Mutations in an antibody Fv against a Coriobacteriales PLP-dependent transferase

The starting design is an antibody Fv modelled against helices and loops of a PLP-dependent transferase from Coriobacteriales. All structures and binding effects here are computed, and none is an experimental result.

Target: MTVSNDNNLGPLLPAGGGGPSLSALAALRRETDVAVWRRVSDVAQTCAKYLTCHPAVLAVRYPGLTTDASYQEASCTLEGGFGPLVDVCLARDGSWMRYDARHAIGDAREEVLRLERALGTL

Starting design: VH: QVQLVQSGAEVKKPGASVKVSCKAFGYTFTDYAIHWVRQAPGQGLEWVGWIYPRYGRTKYAQKFQGRVTMTRDTSISTAYMELSRLRSDDTAVYYCARSPVPGGESGLEVWGQGTMVTVSS VL: DIQMTQSPSSVSASVGDRVTIACRASQDTLGFLNWYQQRPGKAPQLLIYAASSLQSGVPSRFSGSGSGTDFTLTINSLQPEDFATYYCQQGWIFTLTFGGGTKLEIK

In silico complex, binder last:
């Protein structure tokens, strides 16, 4: 077994590592209420900004970050927010995880604290 | 008990470098970020940066970017801060401090005793 | 960077008084605001974290409140050991900024 499994990474679930697909986000946007999309996008943006600074994180993929390769295209094609999906590369083993703001149980501050608790053991 | 013990006072000339050490006791050194904070005589507190010892990752305040280097030696539970191209306005007490988690939002709960660095011609 | 403004810069008070110190951030801190006490010649000590949570071992006469950009430290029954300098500090996104400090002096 080459994968270290930590079964309690809180809101983080395994991901593929390519970052959120813009076509998948566009489809999701079309299915999502405008106010809900704005809300989950705002939470995801805050969490992504936090994660880029976290010492247990090697890299973050979120189209709302100006340094992300998808930013320019996303800013022209996604309306009302950059979506709920943040991909994060863990420093511990280089594995990719996904945070999904659609499953938030609190506001942006509470979600940041959930991520801190999950990452504090790494 | 948890404590941070710093190296002794330094007197330097302008243009020199200084390296201050911070040795951790009573806890797992690699589990907590070490912050460096300085205080010029009669002045307030100024954050310099942090290092996360497990991975050696660092973040520096913009003011110090390019002049400060933070390192650690995990085998002796010691963090270091080196400040180069010293100026007289770098004269200060330099503190190391530990956050309770890797993130910095929870404050700095344990402080070293401080290291006076004097820069004078 | 988030700028932190403390007021007043100094205050004179008597033992038993109630003292209030204000801290204002230039941007929303999401409530990640901490308070420190520094006695003369000593390292700072954490009093309050996350705006209102008392650090272990801190007397209950200290309290913190506020949200967003405006925060307050209150000392309800000033004791002789409370004459010190107090700093607020924001820690949002791992870039720390301290307020300018408030010196609390005996009247």
């Amino acid at each position: 077994m080459t994968v270290s499994n930590d079964n309690n990474l809180g809101p983080l679930l395994p991901a593929g590592g390519g970052g959120p697909s813009l076509s998948a986000l566009a489809a999701l946007r079309r299915e999502t209420d405008v106010a809900v999309w704005r809300r989950v996008s705002d939470v995801a943006q805050t969490c992504a900004k936090y994660l880029t600074c976290h010492p247990a994180v090697l890299a973050v993929r979120y189209p709302g970050l100006t340094t992300d390769a998808s930013y320019q295209e996303a800013s022209c094609t996604l309306e009302g927010g950059f979506g709920p999906l943040v991909d994060v590369c863990l420093a511990r083993d280089g594995s990719w995880m996904r945070y999904d703001a659609r499953h938030a149980i609190g506001d942006a501050r509470e979600e940041v604290l959930r991520l801190e608790r999950a990452l504090g053991t790494l | 008990q948890v404590q941070l013990v710093q190296s002794g006072a330094e007197v330097k000339k302008p243009g020199a470098s200084v390296k201050v050490s911070c040795k951790a006791f009573g806890y797992t050194f690699t589990d907590y970020a070490i912050h460096w904070v300085r205080q010029a005589p009669g002045q307030g507190l100024e954050w310099v940066g942090w290092i996360y010892p497990r991975y050696g990752r660092t973040k520096y305040a913009q003011k110090f970017q390019g002049r400060v280097t933070m390192t650690r030696d995990t085998s002796i539970s010691t963090a270091y801060m080196e400040l180069s191209r010293l100026r007289s306005d770098d004269t200060a007490v330099y503190y190391c401090a530990r956050s309770p988690v890797p993130g910095g939002e929870s404050g700095l709960e344990v402080w070293g005793q401080g290291t006076m660095v004097t820069v004078s011609s | 960077d988030i700028q932190m403004t403390q007021s007043p810069s100094s205050v004179s008070a008597s033992v038993g008084d109630r003292v209030t110190i204000a801290c204002r951030a230039s941007q929303d801190t999401l409530g990640f605001l901490n308070w420190y006490q520094q006695r003369p010649g000593k390292a700072p000590q954490l009093l309050i974290y996350a705006a209102s949570s008392l650090q272990s071992g801190v007397p209950s006469r200290f309290s913190g409140s506020g949200s967003g950009t405006d925060f307050t430290l209150t000392i309800n029954s000033l004791q002789p050991e409370d004459f010190a300098t107090y700093y607020c500090q924001q820690g949002w996104i791992f870039t720390l900024t301290f307020g300018g400090g408030t010196k609390l002096e005996i009247k």

H: and L: mark the antibody's heavy and light chains, each numbered sequentially, and residues without a prefix belong to the target. The light chain rests L:Phe32 and L:Trp92 on the helices, while the heavy chain's CDR-H2 loop reaches from Pro55 to the terminal Leu122. Each variant is built on and compared with the reference, the best design so far.

1. What follows from asparagine in place of L:Gly31, which grazes Arg109, and methionine in place of L:Phe94, which lies against Tyr50, Cys53, His54 and Pro55? Prediction: The variant scores far below the reference and has no reliable pose. Lost aromatic packing, crowding at the former glycine, or both may be responsible.

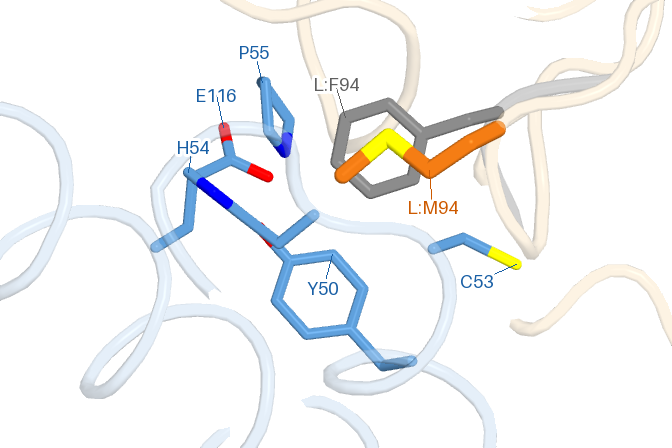
Methionine (orange) in place of L:Phe94 (gray), with target Tyr50, Cys53, His54 and Pro55 in blue. Each close-up shows one of several predicted models, with close polar atoms joined by dashes; only those that persist from model to model count as bonds in the text.

2. What is the effect of leucine in place of L:Ile93, which only brushes Cys53? Prediction: Modelled binding is improved, and this variant becomes the reference. Leucine sits against Lys49 and Cys53, probably because branching farther from the backbone brings its nonpolar bulk closer to the helix.

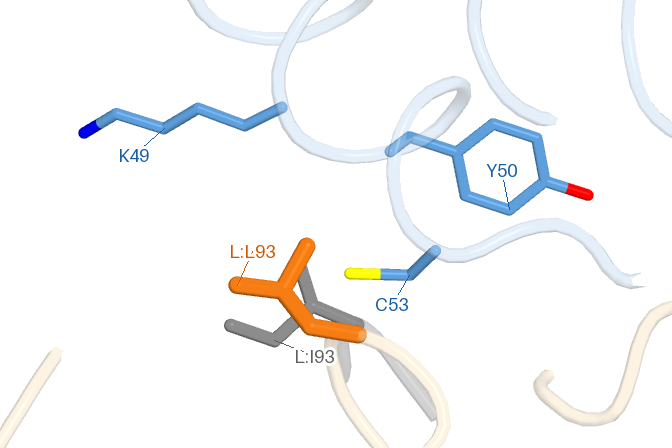
Leucine in place of L:Ile93, with target Lys49, Tyr50 and Cys53.

3. How does leucine fare in place of H:Tyr52, which rests on Pro55? Prediction: The score is about level, so the reference stays. Leucine keeps Pro55 and adds Thr121. The light chain gains contacts with Thr46, Arg109 and Val112, but H:Tyr55 leaves Ala56 and Ala91, and H:Arg57 loses its hydrogen bond to Val57. These shifts may cancel out.

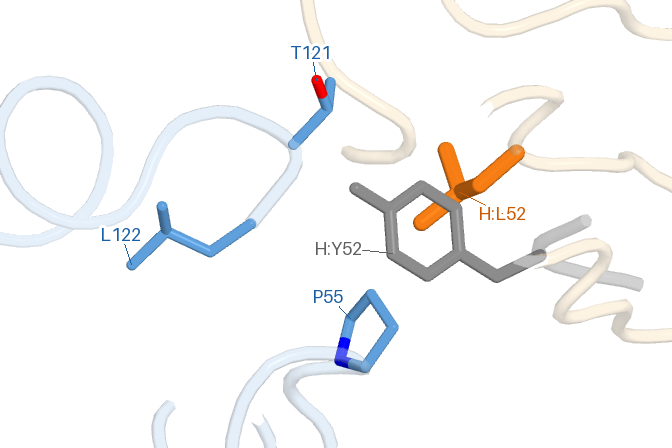
Leucine in place of H:Tyr52, with target Pro55, Thr121 and Leu122.

4. In the reference, H:Arg54 hydrogen-bonds to the Leu122 backbone and H:Pro102 touches Glu116. What happens with glutamine in place of H:Arg54 and leucine in place of H:Pro102? Prediction: Computed binding is essentially unchanged, and neither mutation is kept. Glutamine makes no lasting contact, a loss that leucine may offset by reaching Tyr50 as well as Glu116.

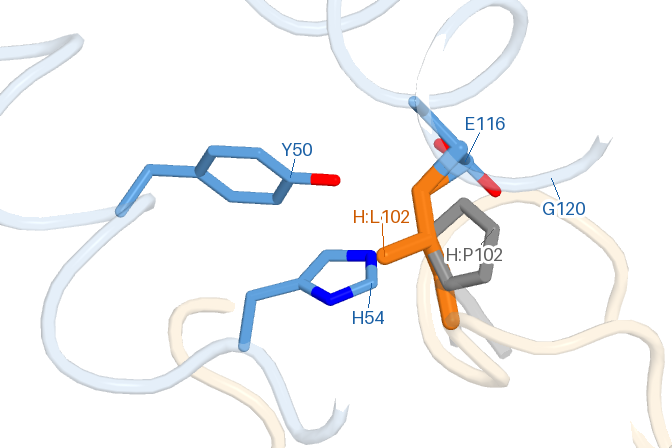
Leucine in place of H:Pro102, with target Tyr50, His54 and Glu116.

5. H:Arg57 lies against Pro55 and hydrogen-bonds to the backbone of Pro55 and Val57. What does tryptophan do in its place? Prediction: The variant is expected to be a weaker binder. The ring covers His54, Pro55 and Ala56 without those bonds, while H:Tyr52 and H:Tyr55 lose packing. Bulk seems a poor substitute for arginine's flexible hydrogen-bond donor.

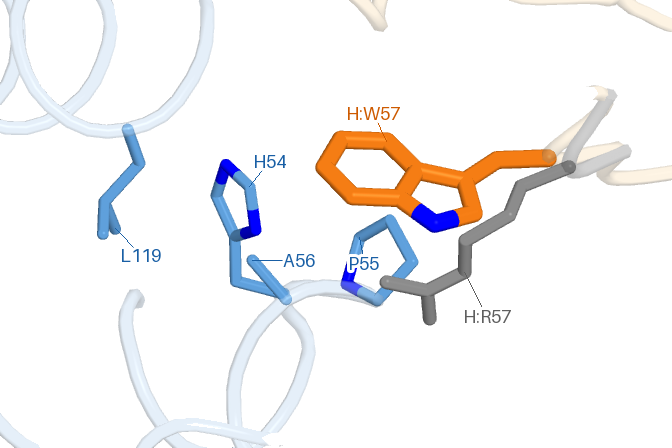
Tryptophan in place of H:Arg57, with target His54, Pro55 and Ala56, the old binder overlaid on the new pose.

6. What about glutamine in place of H:Asp31, which has no stable contact, with isoleucine in place of the backbone-binding H:Arg57? Prediction: The pair is far inferior by the score, and its placement is uncertain. Isoleucine's side chain cannot donate hydrogen bonds, a plausible cause, though neither mutation is tested alone.

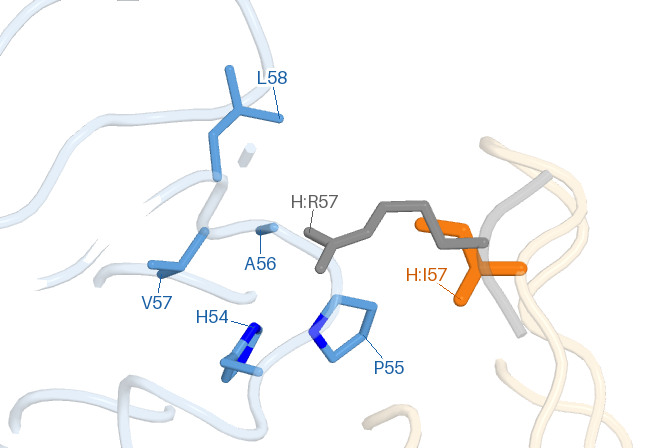
Isoleucine in place of H:Arg57, with target His54 through Leu58.

7. H:Arg57 and L:Phe94 both meet the Pro55 loop. What comes of tyrosine in place of H:Arg57 and asparagine in place of L:Phe94? Prediction: Modelled binding is greatly reduced, with no dependable pose. The pair may give up both backbone hydrogen bonds and nonpolar packing, but their shares cannot be separated.

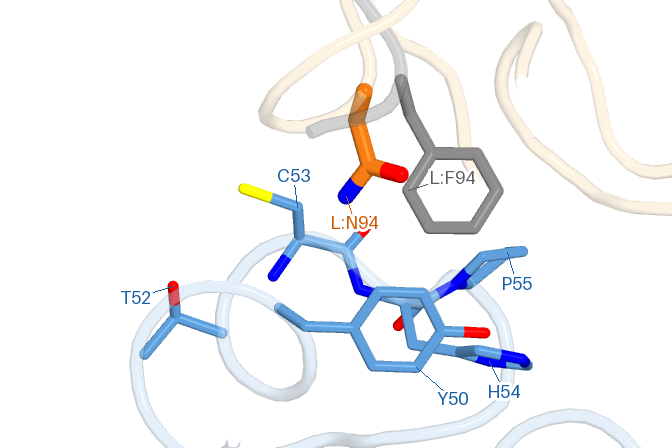
Asparagine in place of L:Phe94, overlaid on the earlier pose, with target Tyr50, Cys53, His54 and Pro55.

8. How does tyrosine do in place of L:Phe32, which nestles against Arg109, Val112 and Leu113? Prediction: It scores far below the reference, and no convincing complex emerges. Tyrosine adds only a hydroxyl, so this largely nonpolar patch may lack room or a partner for it.

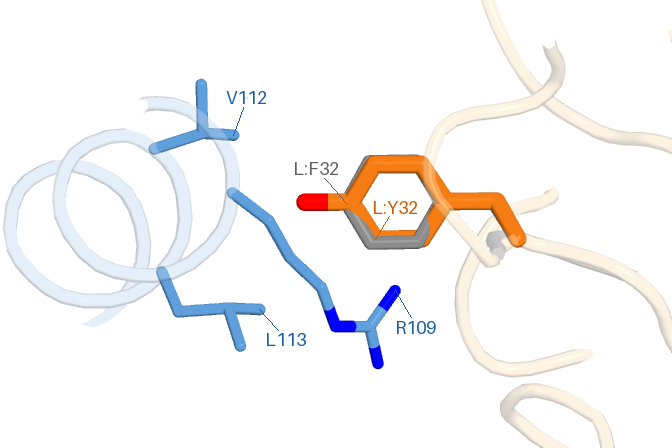
Tyrosine in place of L:Phe32, overlaid on the earlier pose, with target Arg109, Val112 and Leu113.

9. What results from glutamate in place of H:Tyr55, which spans Ala56, Ala91 and Arg92? Prediction: A weaker binder is expected. Glutamate holds no steady contact, even with the positive Arg92, suggesting that this spot rewards a broad ring more than an opposite charge.

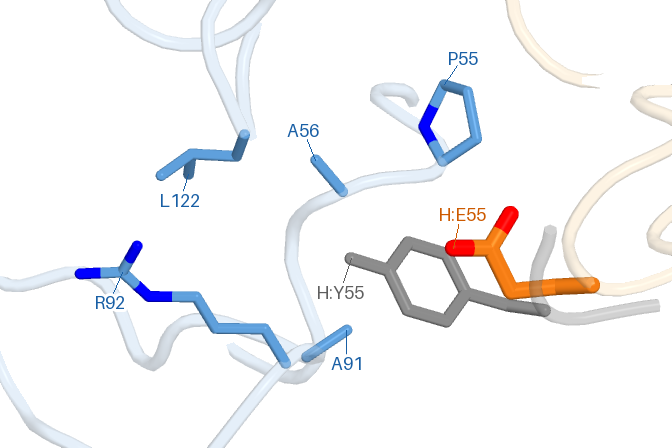
Glutamate in place of H:Tyr55, with target Ala56, Ala91 and Arg92.

10. What does glutamine do in place of L:Gly31, which just reaches Arg109? Prediction: Computed binding is sharply reduced. Glutamine does lie against Arg109, so contacts do not explain the drop. Glycine may permit a loop shape that larger residues disturb.

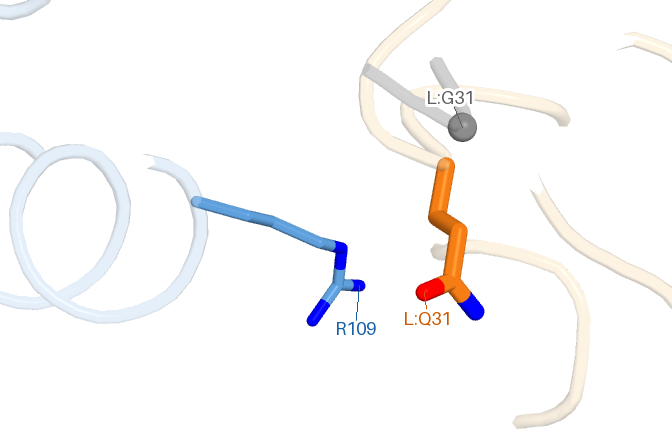
Glutamine in place of L:Gly31, with target Arg109.

11. What follows from threonine in place of H:Arg57, on the Pro55 loop, and glutamine in place of L:Phe32, on the Val112 helix? Prediction: By the score the variant is far inferior, and it cannot be placed reliably. Threonine is probably too short for arginine's bonds, and glutamine may be too polar for the helix patch.

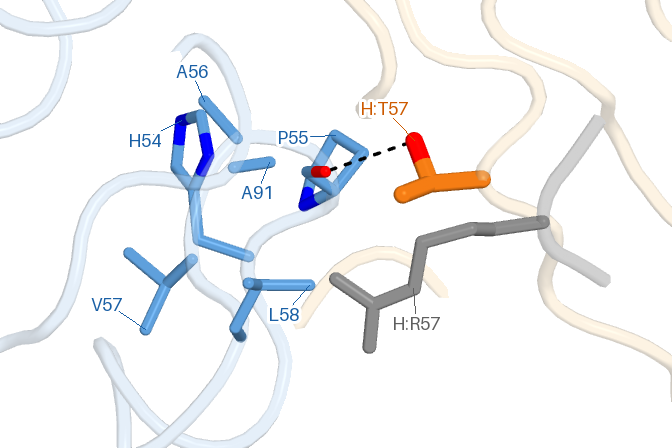
Threonine in place of H:Arg57, with target Pro55, Ala56 and Val57.

12. What if the only mutation is glutamine in place of L:Phe32, the partner of Arg109, Val112 and Leu113? Prediction: This is expected to be a much weaker binder, again without a trustworthy pose. The mutation suffices for a large loss and, like tyrosine, suggests a need for a wholly nonpolar side chain.

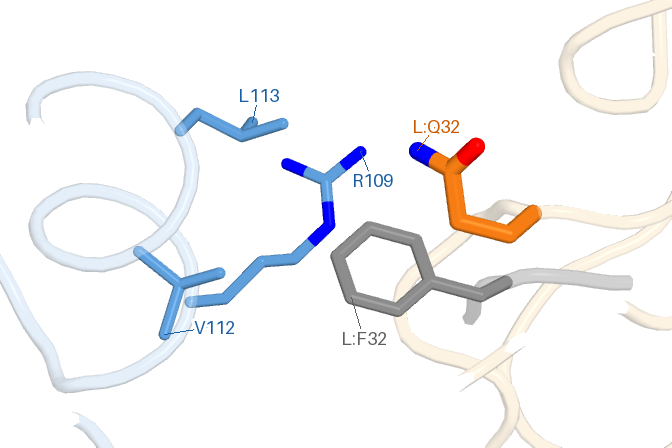
Glutamine in place of L:Phe32, with target Arg109, Val112 and Leu113.

13. How does valine fare in place of L:Phe94, which covers Tyr50, Cys53, His54 and Pro55? Prediction: The variant scores far below the reference, its pose unresolved. Nonpolar character alone seems insufficient without the ring's reach and flat face.

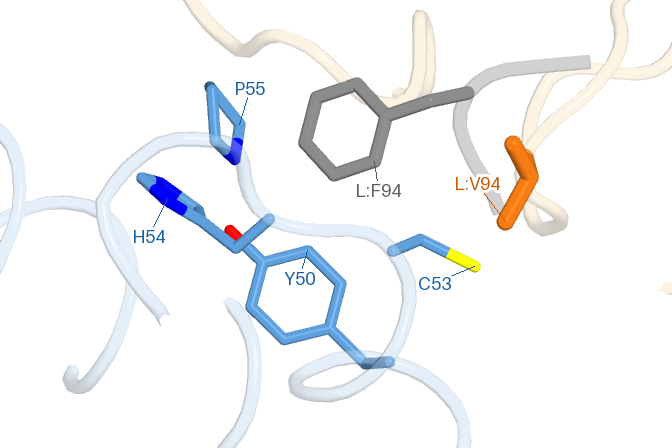
Valine in place of L:Phe94, with target Tyr50, Cys53, His54 and Pro55.

14. What happens with lysine in place of H:Arg54, hydrogen-bonded to the Leu122 backbone, and alanine in place of H:Pro102, against Glu116? Prediction: Modelled binding is improved, and both mutations enter the reference. Lysine bonds to the Thr121 backbone and leans on Leu122, while alanine makes no stable contact. H:Glu105 no longer sits close to the like-charged Glu116. A better fit at the terminus or eased repulsion could contribute, and neither mutation can be credited alone.

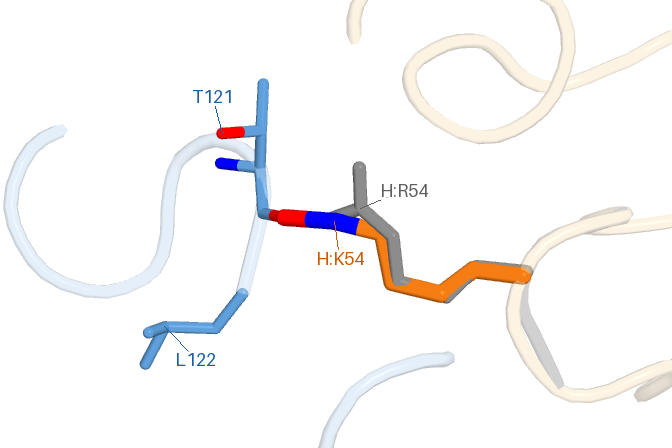
Lysine in place of H:Arg54, with target Thr121 and Leu122.

15. What comes of lysine in place of H:Val101, now without steady contact, and alanine in place of L:Phe94, still against Tyr50 and Cys53 through Pro55? Prediction: The pair is inferior by the score. Lysine touches Glu116, but alanine keeps only Cys53, so lost ring packing is the likely cost. The drop is milder than with valine, perhaps owing to the lysine or the changed reference.

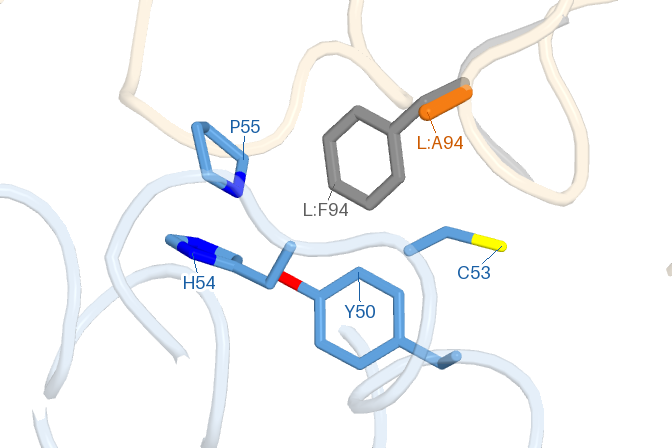
Alanine in place of L:Phe94, with target Tyr50, Cys53, His54 and Pro55.

16. What is the effect of phenylalanine in place of L:Leu93, which meets Lys49 and Cys53? Prediction: Computed binding is reduced. The ring touches the same residues, while L:Phe32 gains contact with Arg109 and H:Tyr55 loses its packing against Leu122. The contacts give no clear cause, though extra bulk may nudge the pose.

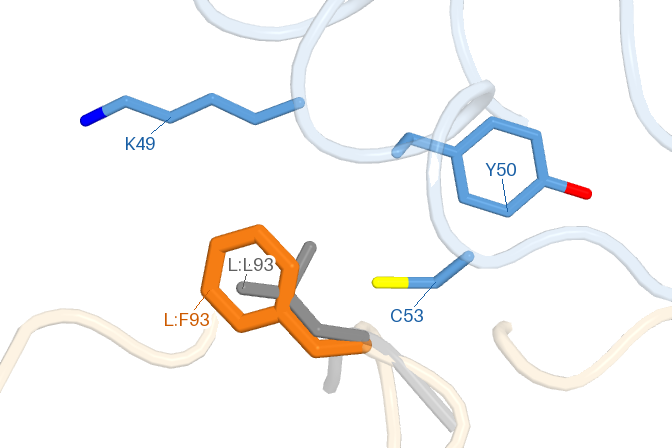
Phenylalanine in place of L:Leu93, with target Lys49, Tyr50 and Cys53.

17. What does leucine do in place of H:Ala33, which has no lasting target contact? Prediction: The variant scores far above the reference and replaces it. Leucine reaches Pro55, H:Tyr52 gains a hydrogen bond to the Thr121 backbone, and L:Phe32 meets Arg109, although H:Lys54 leaves Leu122. The longer nonpolar side chain probably fills a gap beside the proline.

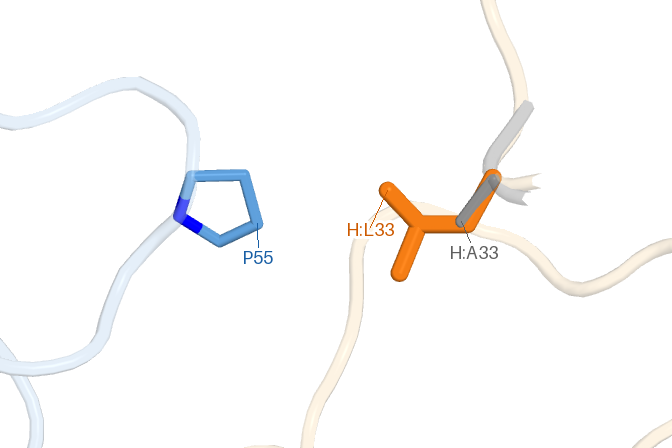
Leucine in place of H:Ala33, with target Pro55.

Variant 17 is the best overall. It carries L:Leu93, H:Lys54, H:Ala102 and H:Leu33, scores far above the start, and has a confidently predicted interface.

Final design: VH: QVQLVQSGAEVKKPGASVKVSCKAFGYTFTDYLIHWVRQAPGQGLEWVGWIYPKYGRTKYAQKFQGRVTMTRDTSISTAYMELSRLRSDDTAVYYCARSPVAGGESGLEVWGQGTMVTVSS VL: DIQMTQSPSSVSASVGDRVTIACRASQDTLGFLNWYQQRPGKAPQLLIYAASSLQSGVPSRFSGSGSGTDFTLTINSLQPEDFATYYCQQGWLFTLTFGGGTKLEIK

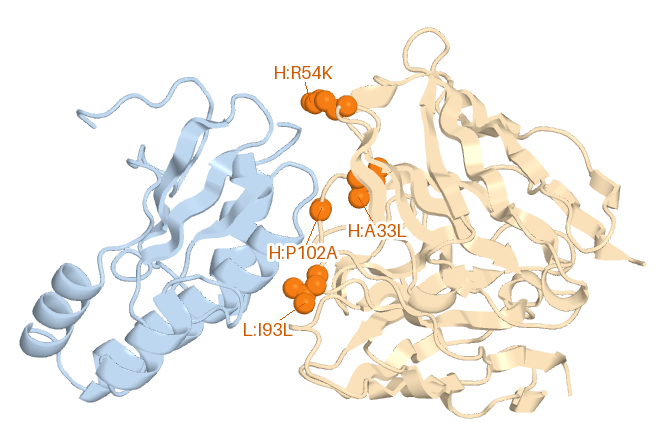
The final complex, with the target pale blue, the binder pale orange and side chains that differ from the start as orange spheres.

The predictions favor surrounding Pro55 with nonpolar and aromatic side chains, notably H:Leu33, H:Trp50, H:Tyr52 and L:Phe94, with the H:Tyr55 ring spread over Ala56, Ala91 and Arg92. Accessible target backbone suits long hydrogen-bond donors: H:Arg57 at Pro55 and Val57, and H:Lys54 at Thr121, the latter tested only alongside H:Ala102.

On the helices, they favor L:Phe32 against Arg109, Val112 and Leu113, and the medium-sized L:Leu93 against Lys49 and Cys53. L:Trp92 bridges Thr46, Tyr50 and Val112, though like H:Trp50 it is never varied. The CDR-H3 backbone hydrogen-bonds to Glu116, and H:Glu105 forms a salt bridge with Arg117 despite again lying near Glu116.

The predictions disfavor polar groups at L:Phe32, loss of the ring at L:Phe94 or H:Tyr55, replacement of H:Arg57, and added bulk at L:Gly31 or L:Leu93.